# Fitting a helical minibinder to a CoA-binding domain

How does a binder grip a surface where oily side chains lie among acidic groups and exposed loop backbone? Covering nonpolar atoms is generally favorable, but each polar group stripped of water needs compensation. That is the problem at this site on a CoA-binding domain-containing protein from Bacteroidota, which a 63-residue minibinder meets with two helices.

Target sequence: METSNDKKLTVVLGASPNPERYSNMAVNRLKAKGHPVVAIGKRAATIGDTPVITDHPSLEKVDTVTMYLNPLAQKEYYDYILQLQPRRIIFNPGAENEELEQIAREHNIQPVEACTLVMLSTGQF

Starting binder: SIRRRNLLGHMQFVLDINEKVGLTKEEMTELFALILATYQAFTGEPDEDAAEYLEEFKKLIFQ

Computed backbone of the complex, before any changes:
């Protein structure tokens, strides 16, 4: 099955300019696959031509939040994620968070325990 | 340390992809190894447990 060329506006939480981090690889691969990316991290930086921002802008039609923060660090983002109203949250390996997954379900946001890099590589994003 | 439920879920995730798109056994192994590496980098987990899960996955798909 071929994945469509739908462009999915994606917010990366826990973005890093360090090319050895999986969140860095995810930003690059999302962009390479044609997805618009907003990369949010701890410090202002750049990943290729994508800025890493530290503020929490209002955004419309966010398809996906991909989570690269541990559960404790996720807590400060709960209200922001609910504001964004994404179709889904992908909890990458190690980021799984039962509390936020339940909150997501209660707000019609699909929690997905998966690996964004695997999804992108296999056409399952 | 590594939560078994989460890792079994990731095994099933790779198996589900195989059902949809057709992967070689080597490709499935590589994808699950990436998942384990992501988990370790994120959690700092020392990795007797991850190696055991990789071997468990290999036994499942190479039977």
């Amino acid at each position: 099955m071929e994945t469509s060329n739908d462009k999915k506006l994606t917010v990366v939480l826990g973005a890093s300019p360090n090319p050895e981090r999986y969140s860095n690889m995810a930003v690059n691969r999302l962009k390479a696959k044609g997805h618009p990316v907003v990369a949010i991290g701890k410090r202002a930086a750049t990943i290729g031509d994508t800025p890493v921002i530290t503020d929490h802008p209002s955004l419309e039609k966010v398809d996906t939040v991909t989570m690269y923060l541990n559960p404790l660090a996720q807590k400060e983002y709960y209200d922001y994620i609910l504001q964004l109203q994404p179709r889904r949250i992908i909890f990458n390996p190690g980021a799984e968070n039962e509390e936020l997954e339940q909150i997501a379900r209660e707000h019609n946001i699909q929690p997905v325990e998966a690996c964004t890099l695997v999804m992108l590589s296999t056409g399952q994003f | 340390s590594i939560r078994r439920r989460n890792l079994l879920g990731h095994m099933q995730f790779v198996l589900d992809i195989n059902e949809k798109v057709g992967l070689t056994k080597e490709e499935m192994t590589e994808l699950f190894a990436l998942i384990l590496a992501t988990y370790q980098a994120f959690t700092g987990e020392p990795d007797e447990d991850a190696a055991e899960y990789l071997e468990e996955f290999k036994k499942l798909i190479f039977q």

All structures and binding effects here are computed, not measured at the bench. Each design applies swaps to the parent sequence, meaning the best binder so far.

## Helix 2 beside target Tyr22 and Pro93

T38E replaces binder Thr38, which rests against target Tyr22 and Pro93. Computed binding goes up, and this becomes the parent sequence. Glutamate keeps both neighbors, while binder Asn6 gains a hydrogen bond to target Glu96 and binder Leu34 leaves Tyr22. The contacts offer no clear explanation, though glutamate may lay its carbons against the rings while keeping its charge in water.

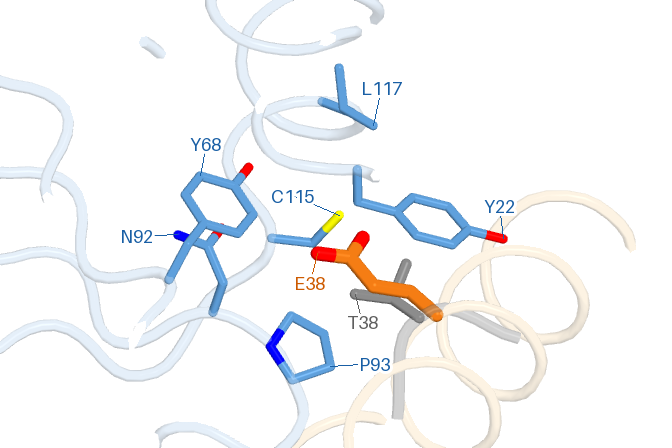
T38E near target Tyr22 and Pro93, with the old side chain gray, the new one orange and target residues blue. The close-ups each come from a single predicted structure, whose polar contacts are dashed; only those that persist from model to model count as bonds in the text.

## Across the two helices

H10D/F13H/I17H/Y39L alters both helices. Binder His10 hydrogen-bonds to target Glu96; Phe13 covers target Ala114, Cys115, Val118 and Met119; Ile17 meets target Thr122 and Gln124; and Tyr39 lies on target Pro93 and Gly94. Predicted affinity is far lower. No reliable binding arrangement emerges, perhaps because Asp10 repels Glu96 while the new histidines weaken nonpolar packing.

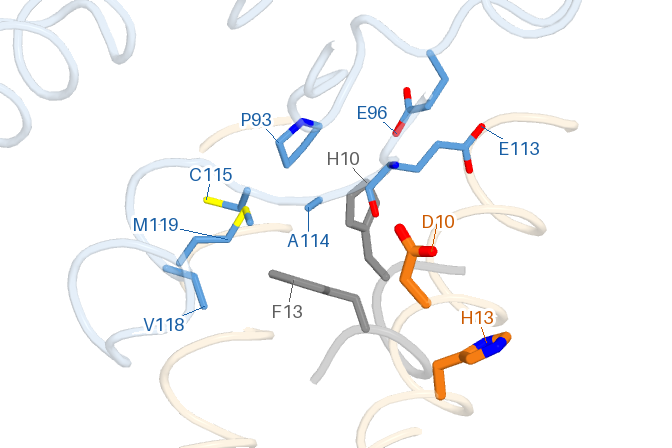
H10D and F13H, overlaid on the earlier pose, near target Glu96, Ala114 and Val118.

In I35F/A37W, binder Ile35 starts against target Pro93, Cys115 and Val118, and Ala37 grazes target Tyr22. The design ranks far worse. Its placement is uncertain, and the larger rings may simply not fit.

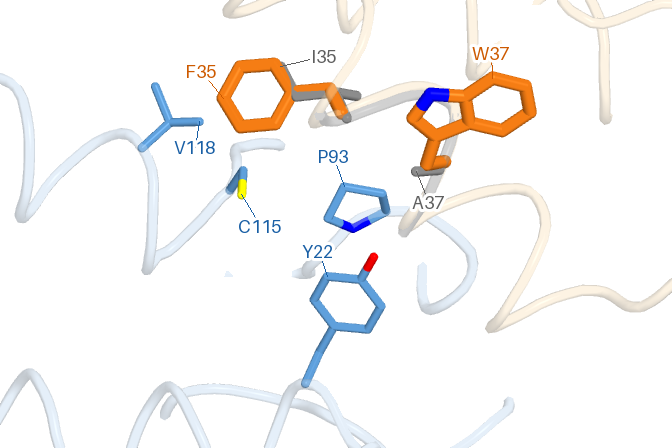
I35F and A37W, overlaid on the earlier pose, near target Tyr22, Pro93 and Cys115.

## The target loops around Asn70 and Gly94

F42Y adds a hydroxyl to binder Phe42, which nestles among target Tyr68, Leu69, Asn70, Gly94 and Ala95. Computed binding goes down sharply. Tyrosine retains those neighbors and even hydrogen-bonds to the backbone of Leu69 and Asn70. Those bonds may not repay the cost of dehydrating and accommodating the hydroxyl.

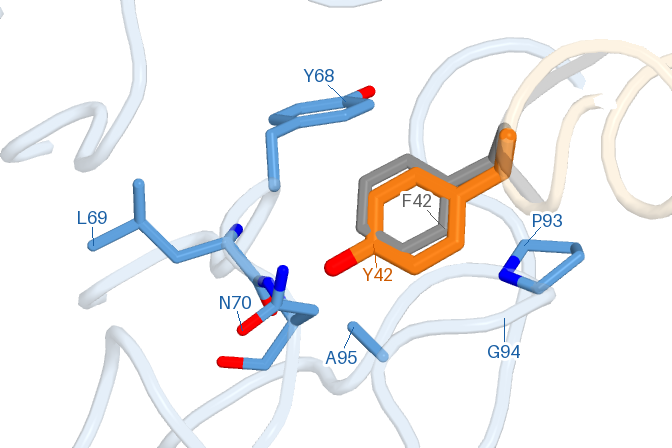
F42Y among target Tyr68, Leu69, Asn70 and Gly94.

## Around target Pro93 and Val118

H10I/V21D/L31Y/E38V changes binder His10, partner of target Glu96; Val21, which skims target Thr122 and Gln124; Leu31, on target Val118; and Glu38, on target Tyr22 and Pro93. This is expected to be a much weaker binder. It cannot be placed confidently, and losing polar groups at positions 10 and 38 is one possible cause.

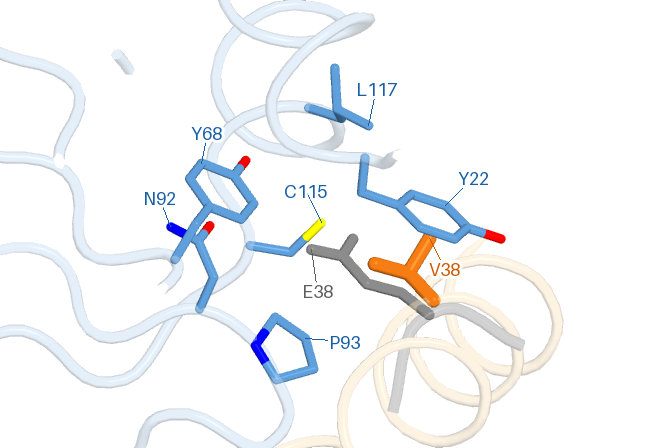
E38V, overlaid on the earlier pose, near target Tyr22 and Pro93.

R5E/H10R/E38I/Y39W again replaces binder His10 and Glu38, along with Tyr39, on target Pro93 and Gly94, and Arg5, which in the parent sequence forms a salt bridge with target Glu113. Predicted affinity is much lower. Without a dependable complex, charge reversal, added bulk and the loss of Glu38 all remain suspects.

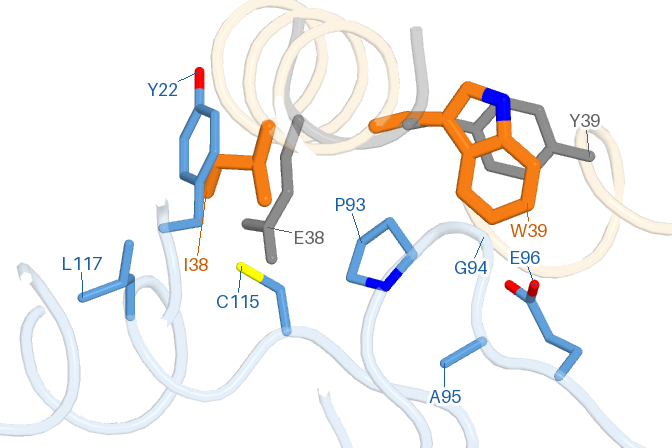
E38I and Y39W, overlaid on the earlier pose, near target Tyr22, Pro93 and Gly94.

F13D/A37L/E38S/F42Y involves binder Phe13 on the target's Val118 patch, Ala37 and Glu38 beside target Tyr22, and Phe42 by target Asn70. It ranks far worse. The model settles on no trustworthy orientation. F42Y is already costly alone, and aspartate on a nonpolar patch probably adds a penalty.

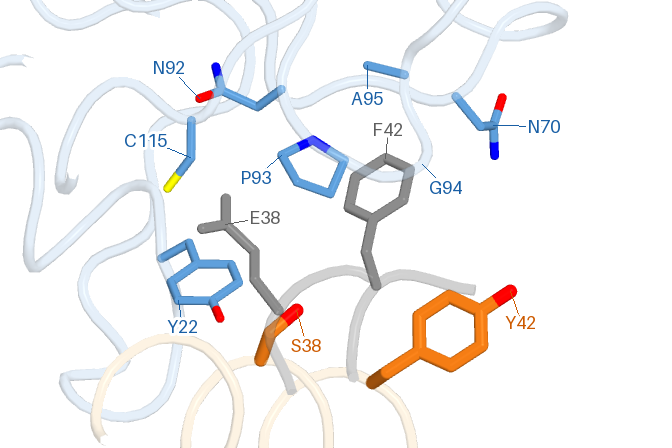
F42Y and E38S with target Tyr22, Asn70 and Pro93.

F13Y/L31Y/E38Y/F42L replaces binder Phe13 and Leu31, both touching target Val118, plus Glu38 on target Pro93 and Phe42 between the target loops. Together they are expected to reduce affinity greatly. Binder Tyr38 reaches further and hydrogen-bonds to target Tyr68, and Tyr31 adds target Ser121 and Thr122. However, binder Tyr13 keeps only target Ala114, Leu42 loses target Tyr68, and the Arg5 salt bridge breaks. These losses may outweigh the gains.

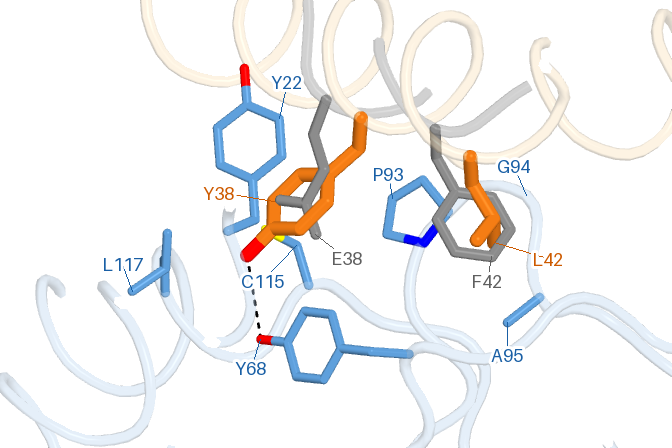
E38Y and F42L with target Tyr22, Tyr68 and Pro93.

## Helix 1 along target Ala114 to Gln124

F13Y/I17R changes binder Phe13, on the target's Val118 patch, and Ile17, against target Thr122 and Gln124. Computed binding goes down steeply. Tyr13 leaves target Cys115 and Val118 and picks up Val112, while Arg17 keeps only Gln124. Binder Arg5 and Asn6 lose their salt bridge and hydrogen bond, suggesting that the larger, more polar pair shifts helix 1.

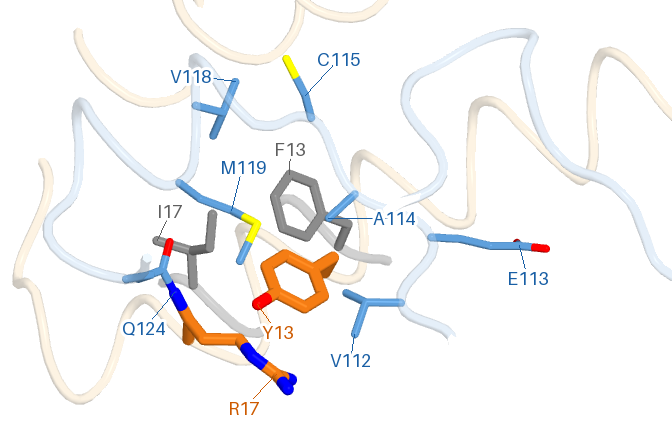
F13Y and I17R with target Val112, Ala114, Met119 and Gln124.

## The middle of helix 2

I35V/Y39M swaps binder Ile35 and Tyr39, which share target Pro93. The pair ranks worse. Both replacements still touch the proline, but Val35 misses target Cys115 and Val118, and Met39 misses target Gly94. Thinner packing is a likely cause, although binder Arg5 also loses its salt bridge.

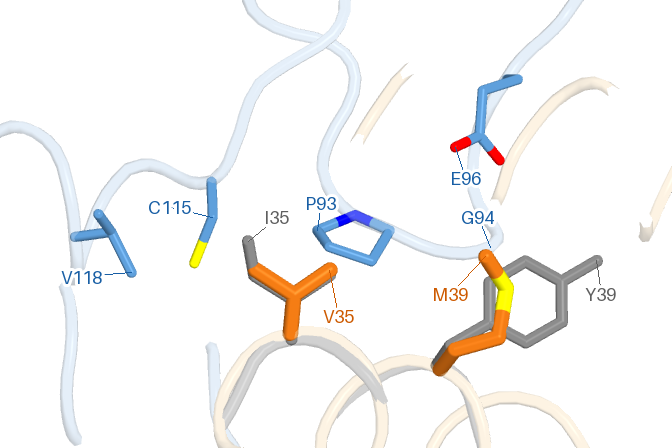
I35V and Y39M with target Pro93, Gly94, Cys115 and Val118.

E38I changes only binder Glu38, beside target Tyr22 and Pro93. Predicted affinity is far lower, and no credible complex forms. Since the starting threonine also branches near the backbone, lost polarity seems a better explanation than branching alone.

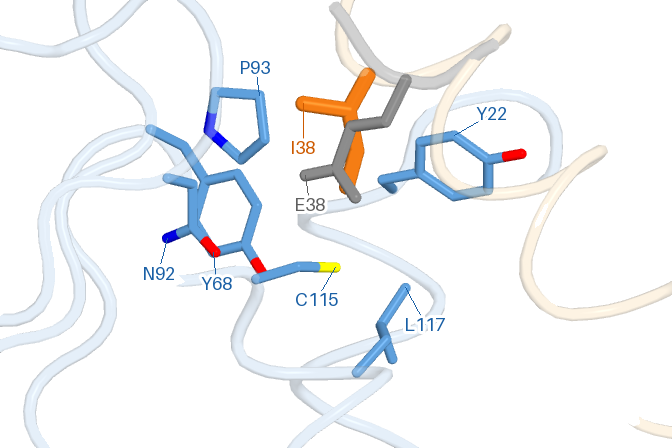
E38I with target Tyr22, Tyr68, Asn92 and Pro93.

## The rim and the nonpolar patches

R5V/K20R/L31M/T43G replaces binder Arg5, paired with target Glu113; Leu31, on target Val118; and Lys20 and Thr43, which brush target Gln124 and Gly94 respectively. A much weaker binder is expected. Arg20 hydrogen-bonds to Gln124 and Met31 adds target Thr122, but Val5 and Gly43 make no lasting contact. Binder Leu34 gains neighbors, including target Cys115, which binder Phe13 and Ile35 both lose, so the helices may sit less favorably.

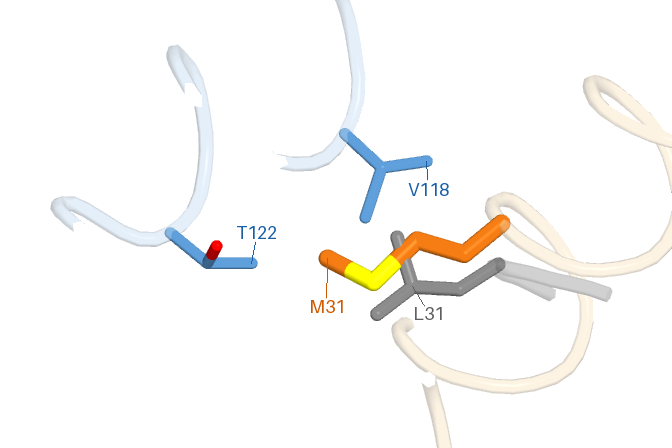
L31M with target Val118 and Thr122.

F13V/F42M exchanges binder Phe13, on the target's Val118 patch, and Phe42, between the target loops. Predicted affinity is higher, and both swaps enter the parent sequence. Val13 only grazes target Glu113 and Ala114, whereas Met42 keeps all of Phe42's neighbors. A flexible chain may fit these loops more comfortably than a rigid ring.

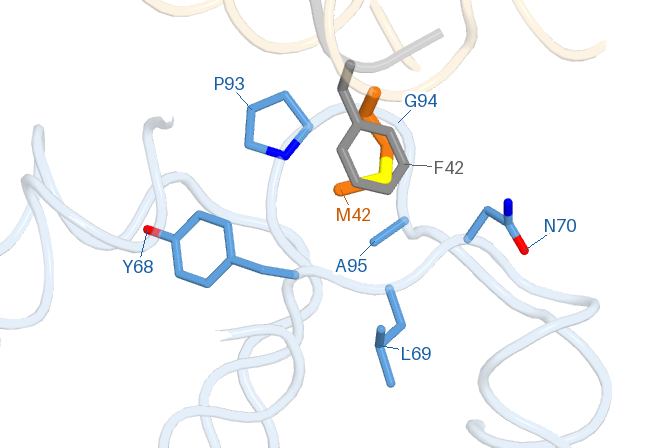
F42M among target Tyr68, Leu69, Asn70 and Ala95.

V13F restores phenylalanine where binder Val13 skims target Glu113 and Ala114. Computed binding is essentially unchanged, so the parent sequence keeps valine. The ring again covers target Ala114, Cys115, Val118 and Met119, without evident benefit. This comparison points to F42M as the source of the preceding gain.

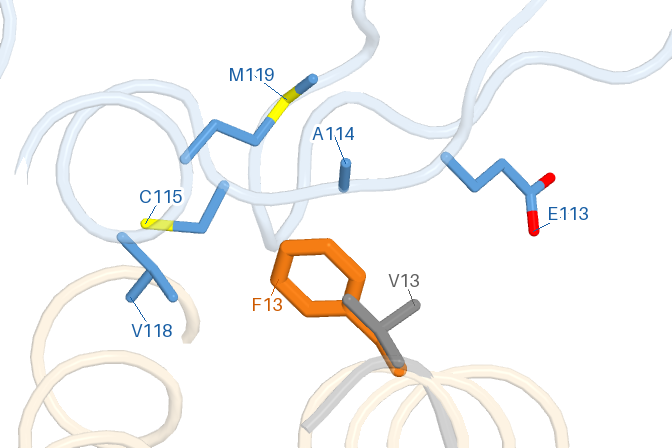
V13F with target Ala114, Cys115, Val118 and Met119.

V13F/L31Y/M42I/E45M combines that reversal with swaps at binder Leu31, on target Val118; Met42, between the target loops; and Glu45, a loop residue with no steady partner. The combination is expected to enhance affinity and becomes the parent sequence. Phe13 regains its patch, Tyr31 spans target Val118, Ser121 and Thr122, and Ile42 keeps its predecessor's neighbors except target Leu69. Met45 remains unengaged. Binder Leu34 and Ala37 gain target Leu117 and Tyr22 respectively, while Ile35 loses Val118. Broader helix 2 packing may help, but no single swap can claim the credit.

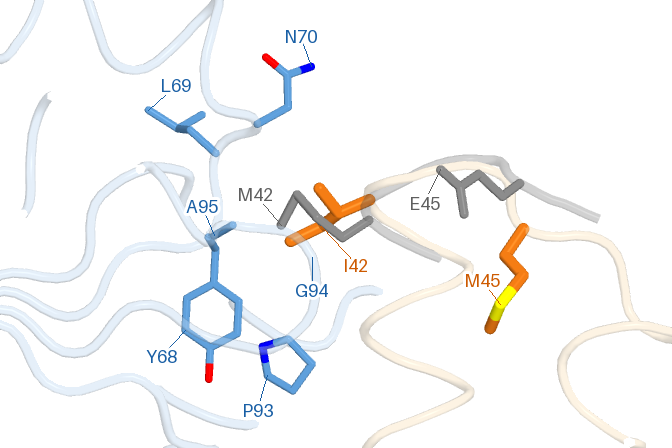
M42I and E45M with target Tyr68, Asn70, Gly94 and Ala95.

N6K/V21S/L34Y/T43I changes binder Asn6, on target Glu96; Val21, near target Gln124; Leu34, on target Tyr22 and Leu117; and Thr43, on target Gly94. It ranks far worse. Lys6 gains a salt bridge to target Glu113, Ser21 hydrogen-bonds to Gln124, and Tyr34 adds target Cys115. Yet binder Ile43 disengages, Ala37 and Ala41 leave target Tyr22, and His10 leaves target Ala114. The bulkier Tyr34 may prop the binder away.

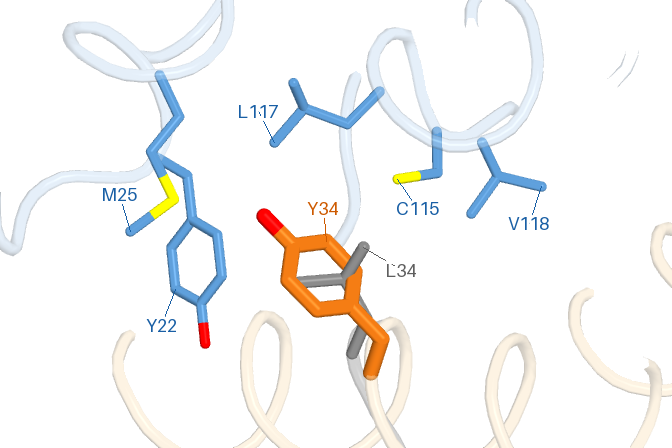
L34Y with target Tyr22, Cys115 and Leu117.

## The whole interface

The best design comes from V13F/L31Y/M42I/E45M. It differs from the start by L31Y/T38E/F42I/E45M, ranks far better, and has a confidently predicted interface.

Final binder: SIRRRNLLGHMQFVLDINEKVGLTKEEMTEYFALILAEYQAITGMPDEDAAEYLEEFKKLIFQ

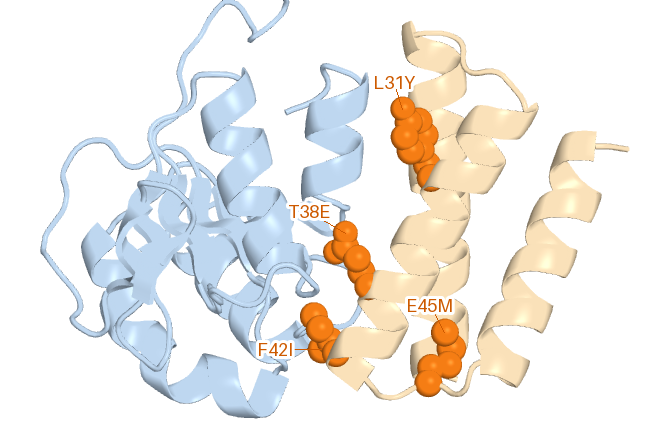
The final complex, with the target pale blue, the binder pale orange and side chains that differ from the start as orange spheres.

The predictions favor a helix 2 with glutamate at 38, beside target Tyr22 and Pro93, and a nonpolar, nonaromatic residue at 42. Methionine has the clearest support there, and isoleucine appears in the best design. Binder Ile35 and Tyr39 cover target Pro93, while Tyr31 and Leu34 meet the target helix around Val118, though evidence for these comes only from combined swaps.

On helix 1, the favored designs keep His10 bonded to target Glu96, Ile17 against target Thr122, and either phenylalanine or valine at 13.

The predictions argue most directly against tyrosine at 42 and isoleucine at 38. Combined swaps also caution against polar residues at 13 and large rings at 34, 35 or 37. Extra hydrogen bonds and salt bridges do not guarantee higher predicted affinity, especially when existing packing is lost.